# Replacing side chains in a minibinder against a spore coat protein U domain

A tryptophan closes the target's chain, at the end of a strand that runs through the binding site. The target is a spore coat protein U domain-containing protein from a Vulcanimicrobiota bacterium, and the sequence shown may be just one domain of it.

Target sequence: MNVRWQLCRIAGVVALLVAASQLPATADPDFCVFNVITGVAFGNYDVLNPAQTTMNGTISYSCFKFPAAGETVFITLSRGNAPTYSPRYMLSGAVHLNYNLYLDAGLTKIWGNGTGGSSQFSKLTLNGVVVPVTIYGAIPAGQDVTPGAYNDTITVTINW

Starting design, a 79-residue minibinder: GHSLSLWLRILNDEDGEPDAFLPGDPDLVFDPDGDDDDEAEEQVLRQIAAFFREEGYSEEQIEEAREFFRRWRRERRQQ

Here is the predicted structure of the unmutated complex.
């Protein structure tokens, strides 16, 4: 009870060596946080307005424990309720109000995850530097929708 | 790589306020108008705790990261 049973437990020692290789001695984790995030409140949608409705939101983030050269940070926005990025829509009951969120003031780059006709935010980010990012929101004119409160929920994800 | 996620509200309500919150905690709201540095700091400290717990880091590592952020913010405010 004895060397062979201890040799079968040496397979358990190999498992312990694997577990020891998982020790957090290598972990001094870098991390990012959102310092400021606002949603987008467009105000009431006027179906008679011939101009699109625009409103901005804000994301501000910072990262820590980054190497001095920095790391590239990505920020993605989900589609929300819509099955695609073009267009997104808000809901009031079953009624859709089309809108989108953009990376640029020209409203040319849909802010998403880089797929489905969308772009994603990308920036080389330096340790301890606060980075402000604008969300450009727009509701196309001329939508024949019922009056009401429309909303959507977007998942914002920062990756580093 | 690592990630952190929040929920962002989009709305067209005249009286609605835009907000953001941690997934699964819809009552947690960032105050974008805040000169309340203590509330803003607490919001970040909650993100640090949520991220580190999801990634499986120890409570000691969480507290080290939270204290690191407190020190960083204090030093930045004194510049």
């Amino acid at each position: 009870m004895n060397v062979r049973w201890q040799l079968c437990r040496i397979a358990g020692v190999v498992a312990l060596l694997v577990a020891a290789s998982q020790l957090p001695a290598t972990a001094d984790p870098d991390f990012c946080v959102f310092n400021v995030i606002t949603g987008v409140a467009f105000g009431n949608y006027d179906v008679l307005n011939p101009a699109q409705t625009t409103m901005n939101g804000t994301i501000s983030y910072s990262c820590f424990k980054f190497p001095a050269a920095g790391e590239t940070v990505f920020i993605t926005l989900s589609r929300g309720n819509a099955p695609t990025y073009s267009p997104r829509y808000m809901l009031s009951g079953a009624v859709h109000l089309n809108y989108n969120l953009y990376l640029d003031a020209g409203l040319t780059k849909i802010w998403g995850n880089g797929t489905g006709g969308s772009s994603q935010f990308s920036k080389l980010t330096l340790n301890g530097v606060v980075v402000p990012v604008t969300i450009y929101g727009a509701i196309p004119a001329g939508q024949d929708v019922t009056p009401g409160a429309y909303n959507d929920t977007i998942t914002v994800t920062i990756n580093w | 790589g690592h990630s952190l996620s929040l929920w962002l509200r989009i709305l067209n309500d005249e009286d609605g306020e835009p907000d953001a919150f941690l997934p699964g905690d819809p009552d947690l709201v960032f105050d974008p108008d805040g000169d309340d540095d203590d509330e803003a700091e607490e919001q970040v400290l909650r993100q640090i705790a949520a991220f580190f717990r999801e990634e499986g880091y120890s409570e000691e590592q969480i507290e080290e990261a939270r204290e690191f952020f407190r020190r960083w913010r204090r030093e930045r405010r004194q510049q």

The binder lays a strand along the target's final strand, pairing backbones from target Tyr150 to Trp160. A long loop follows, then two helices that meet the target around its Phe31 and Phe64. Every structure and every effect on binding here is computed by a predictive model, and none is measured.

Each step changes the running best, initially the starting design, and is compared with it. Replacements always name binder residues.

## Step 1: Ala65Gln

Binder Ala65, in the second helix, rests against target Phe31. What happens when a longer, polar glutamine takes its place?

Result: Predicted binding is stronger, and this design becomes the running best. Gln65 gives up the Phe31 contact and hydrogen-bonds to target Asp28 and Lys65. An amide can both donate and accept hydrogen bonds, which probably suits these oppositely charged neighbors.

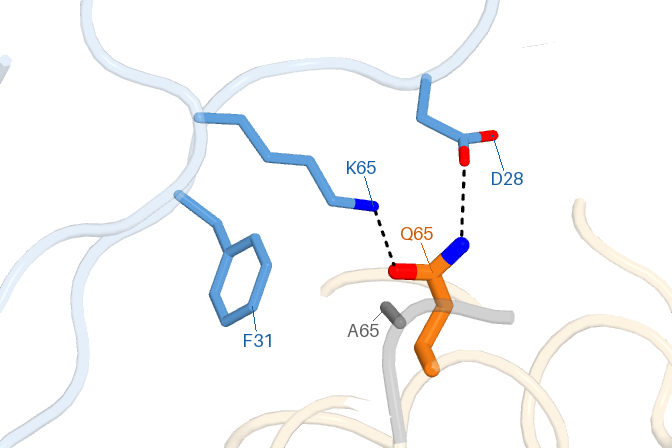
Ala65Gln beside target Asp28, Phe31 and Lys65, with the old side chain gray, the new one orange and the target's residues blue. Dashes in these pictures mark polar contacts in a single prediction; the text goes by what most predictions agree on, which may be fewer bonds.

## Step 2: Ser3Met

Near the start of the strand, binder Ser3 touches target Asn159. How does methionine fare here?

Result: The design is predicted to bind more weakly and is set aside. Met3 keeps Asn159 and also reaches target Thr157, so added contact is no guarantee of improvement. A greasy side chain may be a poor match for these polar partners.

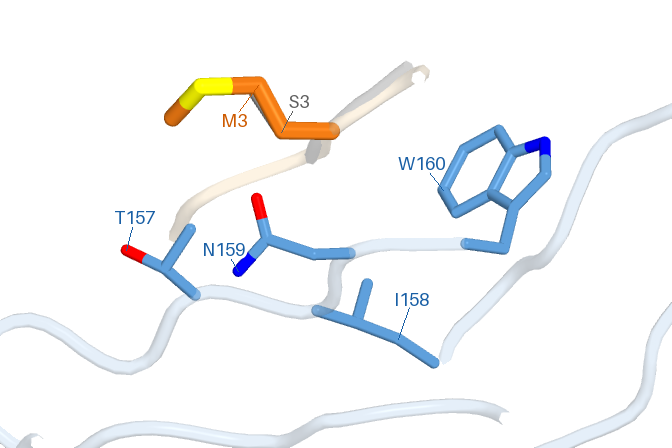
Ser3Met with target Thr157, Ile158, Asn159 and Trp160.

## Step 3: Glu14Gln and Gln65Leu

Binder Glu14, in the loop, lies against target Asn44, while binder Gln65 hydrogen-bonds to target Asp28 and Lys65. What follows from neutralizing the first and making the second nonpolar?

Result: A large predicted loss, so neither is kept. Gln14 hydrogen-bonds to the backbones of target Tyr45 and Gly148, while Leu65 only grazes target Lys65. Losing the helix's hydrogen bonds is a plausible cause, though the two replacements cannot be judged separately.

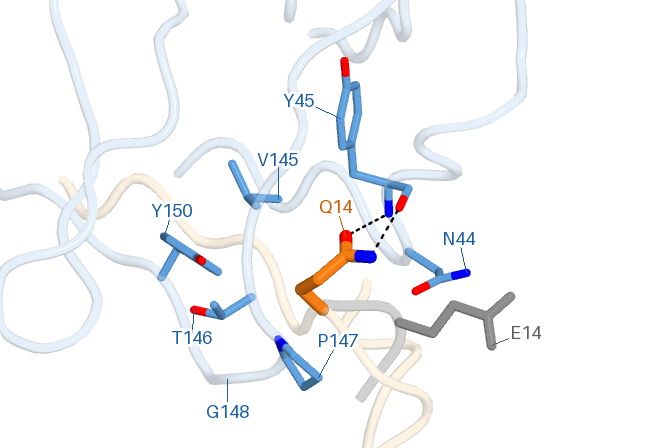
Glu14Gln near target Asn44, Tyr45 and Gly148, with the old binder laid onto the new pose.

## Step 4: Leu6Ile and Phe69Met

In the strand, binder Leu6 sits against target Phe34 and Ile37 and pairs its backbone with Val156. In the second helix, binder Phe69 meets target Phe64. What do two other hydrophobic side chains do here?

Result: Predicted binding is much weaker, and the pair is dropped. Both positions keep their partners, and Ile6 adds packing against target Val156, so the contacts leave the loss unexplained.

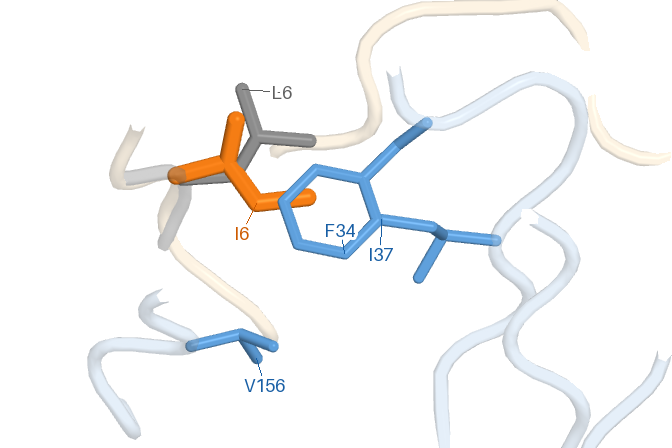
Leu6Ile among target Phe34, Ile37 and Val156.

## Step 5: Gln65Leu and Phe68Tyr

Binder Gln65 bonds to target Asp28 and Lys65, and a helical turn away, binder Phe68 nestles among target Phe31, Phe64 and Lys65. How does the helix respond to trading an amide for a hydrocarbon and adding a hydroxyl?

Result: This variant is predicted to bind far more weakly and goes no further. Tyr68 keeps the same neighbors, while Leu65 leans on target Asp28 with no hydrogen bond. Both variants containing Leu65 do badly, which suggests that the amide matters, although neither isolates it.

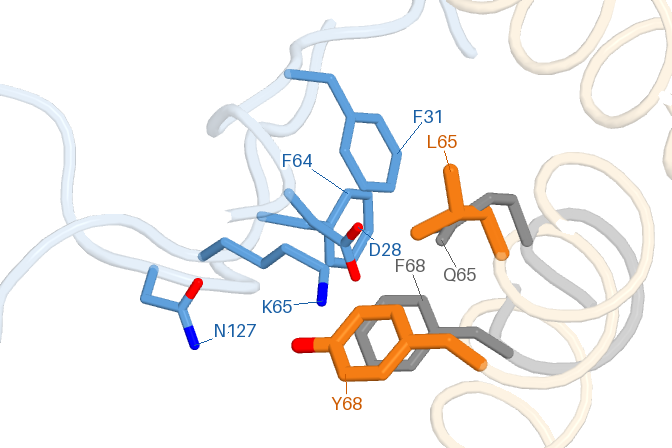
Gln65Leu and Phe68Tyr beside target Asp28, Phe31, Phe64 and Lys65.

## Step 6: Leu6Phe and Phe69Tyr

Binder Leu6 contacts target Phe34 and Ile37, and binder Phe69 contacts target Phe64. What is the effect of enlarging both?

Result: Predicted binding is about the same, and the running best stays. Both new rings keep the old partners, while binder Ile48 loses touch with target Val33. There appears to be room for the extra bulk, but no reward for it.

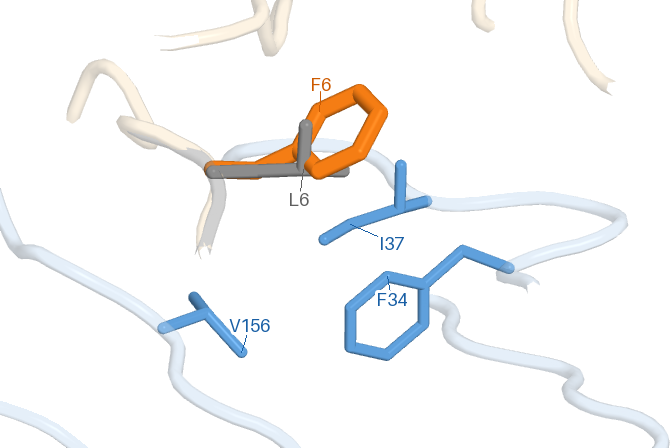
Leu6Phe with target Phe34, Ile37 and Val156.

## Step 7: Phe69Tyr

Binder Phe69 lies against target Phe64. What does tyrosine do here on its own?

Result: Predicted binding barely changes, and the replacement is not adopted. Tyr69 still meets target Phe64, and its hydroxyl finds no hydrogen-bond partner on the target. Read alongside step 6, this suggests that Leu6Phe is roughly neutral too.

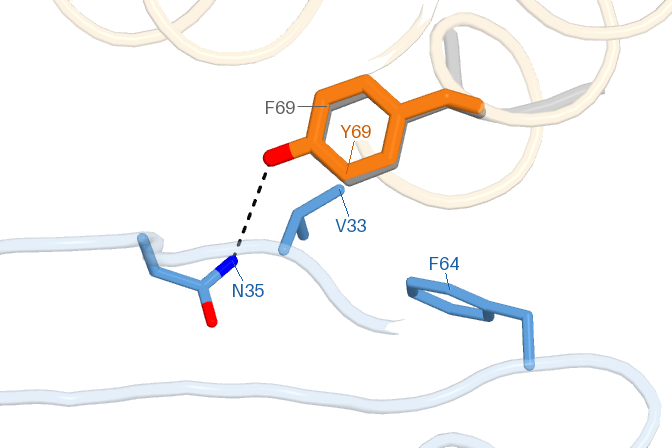
Phe69Tyr near target Val33, Asn35 and Phe64.

## Step 8: Phe30Leu and Phe52Met

In the running best, binder Phe30 in the loop has no consistent contact with the target, while binder Phe52 in the first helix covers target Pro29 and Phe31. What happens when both rings give way to aliphatic chains?

Result: The predicted loss is large, and both phenylalanines stay. The model cannot place this binder reliably, so there are no new contacts to read. The rings may support the interface or the binder's own fold.

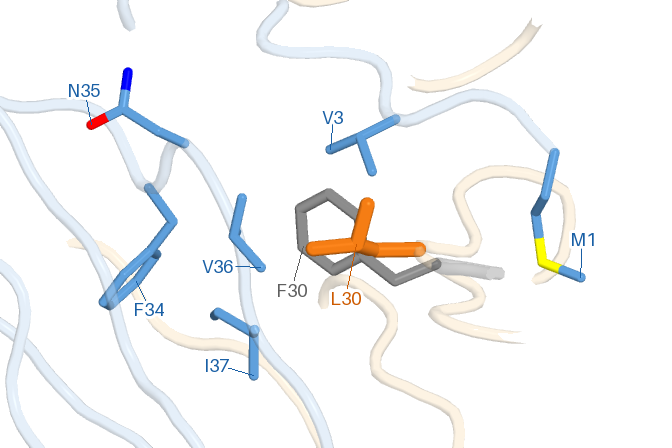
Phe30Leu near target Phe34, Asn35, Val36 and Ile37.

## Step 9: Leu11Asp

Binder Leu11 pairs its backbone with target Val40 and Phe42, and its side chain touches Ala41 and Asn151. How does a negative charge fare at this end of the strand?

Result: Predicted binding is far weaker, with no dependable placement of the binder, and Leu11 is retained. Aspartate is short, charged and poorly suited to strands, so it may disturb both the packing and the backbone pairing.

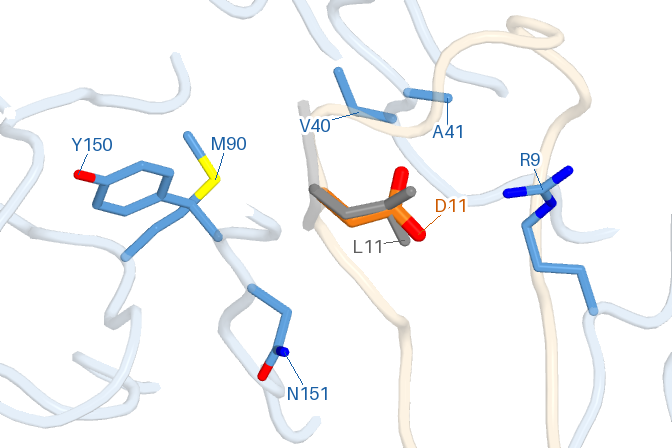
Leu11Asp beside target Val40, Ala41, Tyr150 and Asn151.

## Step 10: Arg9Trp and Tyr57Phe

Binder Arg9 makes a backbone hydrogen bond with target Val40, and binder Tyr57, between the helices, touches target Pro29. What comes of making both more hydrophobic?

Result: There is a large predicted loss, and neither replacement is carried forward. The binding arrangement becomes uncertain, so the contacts cannot show which change is responsible.

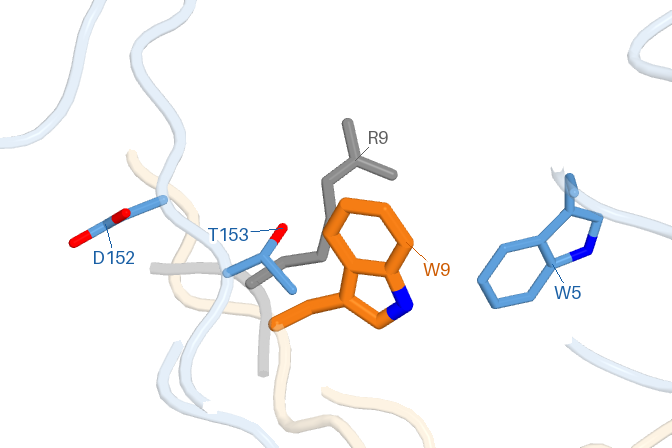
Arg9Trp near target Trp5, Asp152 and Thr153.

## Step 11: Ile10Asn and Pro18Trp

Binder Ile10 fills a largely hydrophobic pocket that includes target Val40, Phe42, Met90, Tyr99, Leu101 and Ile154. In the loop, binder Pro18 touches target Ala41. What if the pocket receives an amide and the loop a large ring?

Result: The design is predicted to bind much more weakly and is discarded. Asn10 hydrogen-bonds to target Tyr99 but loses the pocket packing, and Trp18 meets target Gly39. The binder shifts, and its Arg9 and Leu11 lose their backbone bonds to target Val40. A polar bond probably cannot make up for the lost hydrophobic packing, though the loop replacement may also contribute.

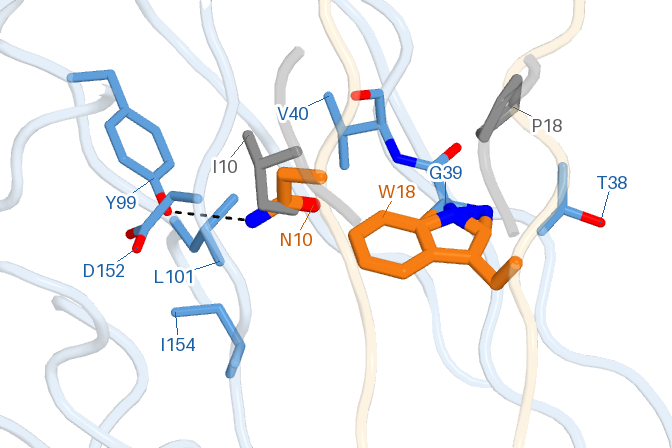
Ile10Asn and Pro18Trp with target Gly39, Val40, Tyr99, Leu101 and Ile154.

## Step 12: Leu4Phe and Leu11Ile

Binder Leu4 sits against target Phe34 and Trp160, and binder Leu11 against target Ala41 and Asn151. How does the strand take two replacements that both remain hydrophobic?

Result: Predicted binding falls sharply, so the leucines stay. Phe4 adds packing against target Ile158, Ile11 loses target Asn151, and both keep their backbone bonds. Crowding at position 4 or altered shape at position 11 could be responsible, but these small contact changes do not settle it.

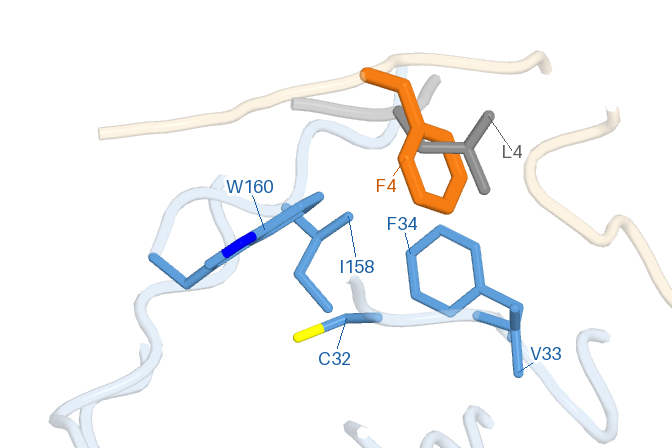
Leu4Phe among target Phe34, Ile158 and Trp160.

## Step 13: Ser3Asn and Leu8Met

Binder Ser3 touches target Asn159, and binder Leu8 points between target Ile37, Gly39, Ile154 and Val156. What does a longer side chain do at each position?

Result: A predicted gain, and this design becomes the running best, carrying both replacements along with Gln65. Met8 keeps leucine's partners and reaches on to target Leu77 and Ile135, while Asn3 adds target Thr157. Flexible methionine may fill the hydrophobic groove more deeply, and asparagine may suit polar neighbors better than Met3 does in step 2. The credit belongs to the pair.

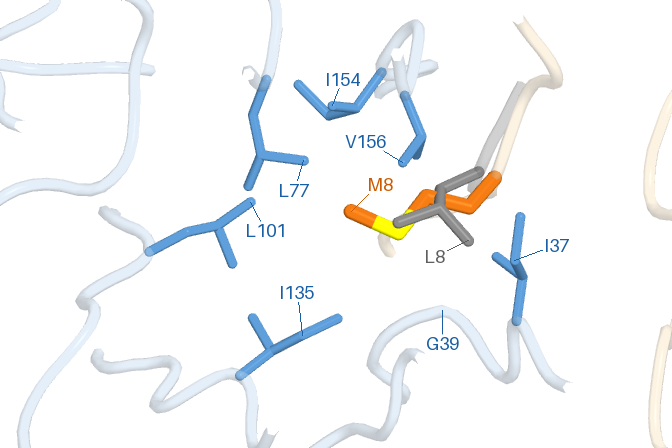
Leu8Met among target Ile37, Leu77, Ile135, Ile154 and Val156.

## Step 14: Leu11Thr

Binder Leu11 lies against target Ala41 and Asn151. How does threonine, polar but comfortable in strands, compare?

Result: Predicted binding is much weaker, and the running best is unchanged. Thr11 gains hydrogen bonds to target Asn151 and the Tyr150 backbone, but binder Leu28 loses its packing against target Phe34 and Asn35. With aspartate and isoleucine also appearing in poor variants, leucine's particular shape may matter as well as its hydrophobicity.

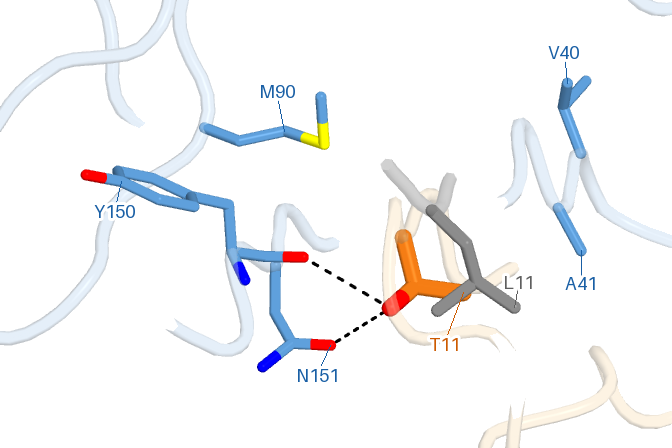
Leu11Thr beside target Val40, Ala41, Tyr150 and Asn151.

## Step 15: Ser5Thr

In the strand, binder Ser5 hydrogen-bonds to target Thr157. What difference does an added methyl group make?

Result: The predicted loss is large, and serine is kept. The model finds no trustworthy placement for the binder. Threonine retains the hydroxyl, so its branching may be the obstacle, but there are no contacts to confirm this.

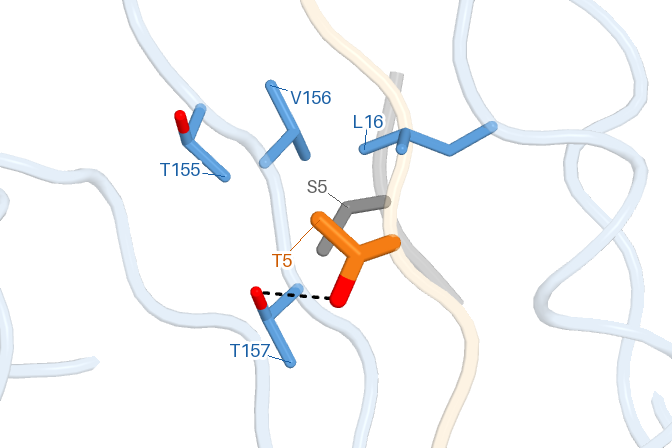
Ser5Thr near target Thr155, Val156 and Thr157.

## Step 16: Phe52Thr and Phe69Asn

Binder Phe52 covers target Pro29 and Phe31, and binder Phe69 meets target Phe64. What happens when each helix trades a ring for a small polar group?

Result: This design is predicted to bind far more weakly and is not kept. Thr52 has no lasting target contact, and Asn69 merely brushes target Asn35. The binder shifts, and its Leu28 lets go of target Phe34, Asn35 and Ile37. Removing both rings probably loosens the helices' hold on this hydrophobic surface.

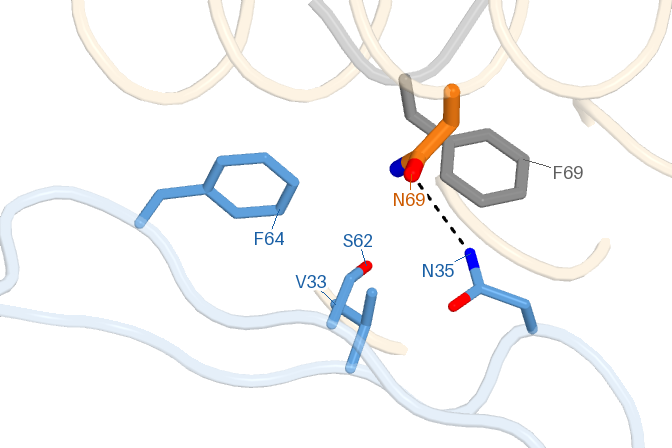
Phe69Asn near target Val33, Asn35 and Phe64, with the old binder laid onto the new pose.

## Step 17: Asp19Met and Leu28Val

In the loop, binder Asp19 just skims target Ala149. Binder Leu28 lies against target Phe34, Asn35 and Ile37 and pairs its backbone with Ile37. What follows from removing the charge at one position and shortening the other?

Result: Predicted binding is far weaker, and both replacements are dropped. No reliable arrangement emerges. Valine may be too short to preserve leucine's packing, but an effect of Met19 on the loop cannot be excluded.

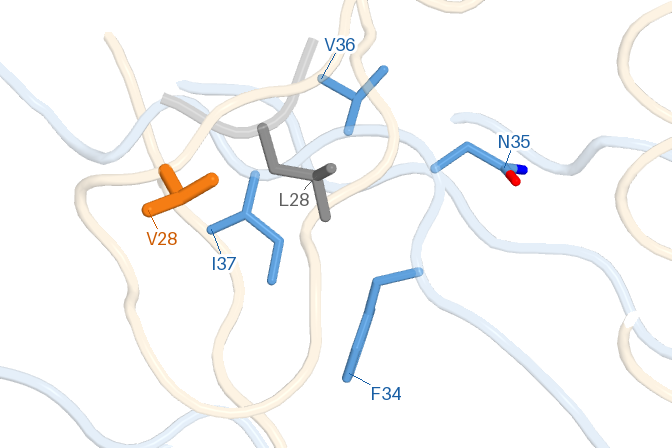
Leu28Val near target Phe34, Asn35 and Ile37, with the variant laid onto the earlier design's pose.

## The final design

The overall best is the design from step 13, carrying Ser3Asn, Leu8Met and Ala65Gln. It is predicted to bind much more tightly than the starting design, and its interface is modelled with confidence.

Final sequence: GHNLSLWMRILNDEDGEPDAFLPGDPDLVFDPDGDDDDEAEEQVLRQIAAFFREEGYSEEQIEEQREFFRRWRRERRQQ

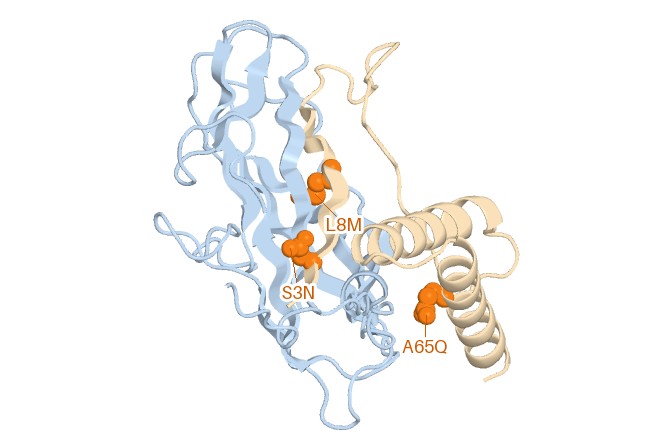
The whole final complex, with the target pale blue, the binder pale orange and the side chains that differ from the start shown as orange spheres.

## What this target wants from a binder

The predictions favor a strand that pairs with the target from Tyr150 to Trp160 on one side and with Val40 and Phe42 on the other. Binder positions 4, 6, 8 and 10 fill the groove with hydrophobic side chains: leucine at 4, leucine or phenylalanine at 6, methionine reaching target Leu77 and Ile135 at 8, and isoleucine at 10. On the strand's other face, the favored design has asparagine at 3, serine at 5 and leucine at 11.

Beyond the strand, the predictions favor glutamine at binder position 65, between target Asp28 and Lys65. The best design also keeps its Leu28 against target Phe34 and Ile37, and aromatic rings at 51, 52, 68 and 69 over target Pro29, Phe31 and Phe64, with tyrosine tolerated at 69.

The clearest replacements to avoid are those predicted to weaken binding on their own: Ser3Met, Ser5Thr, Leu11Asp and Leu11Thr. Paired replacements also argue, less firmly, against leucine at 65, a polar residue at 10 and removing rings from the helices.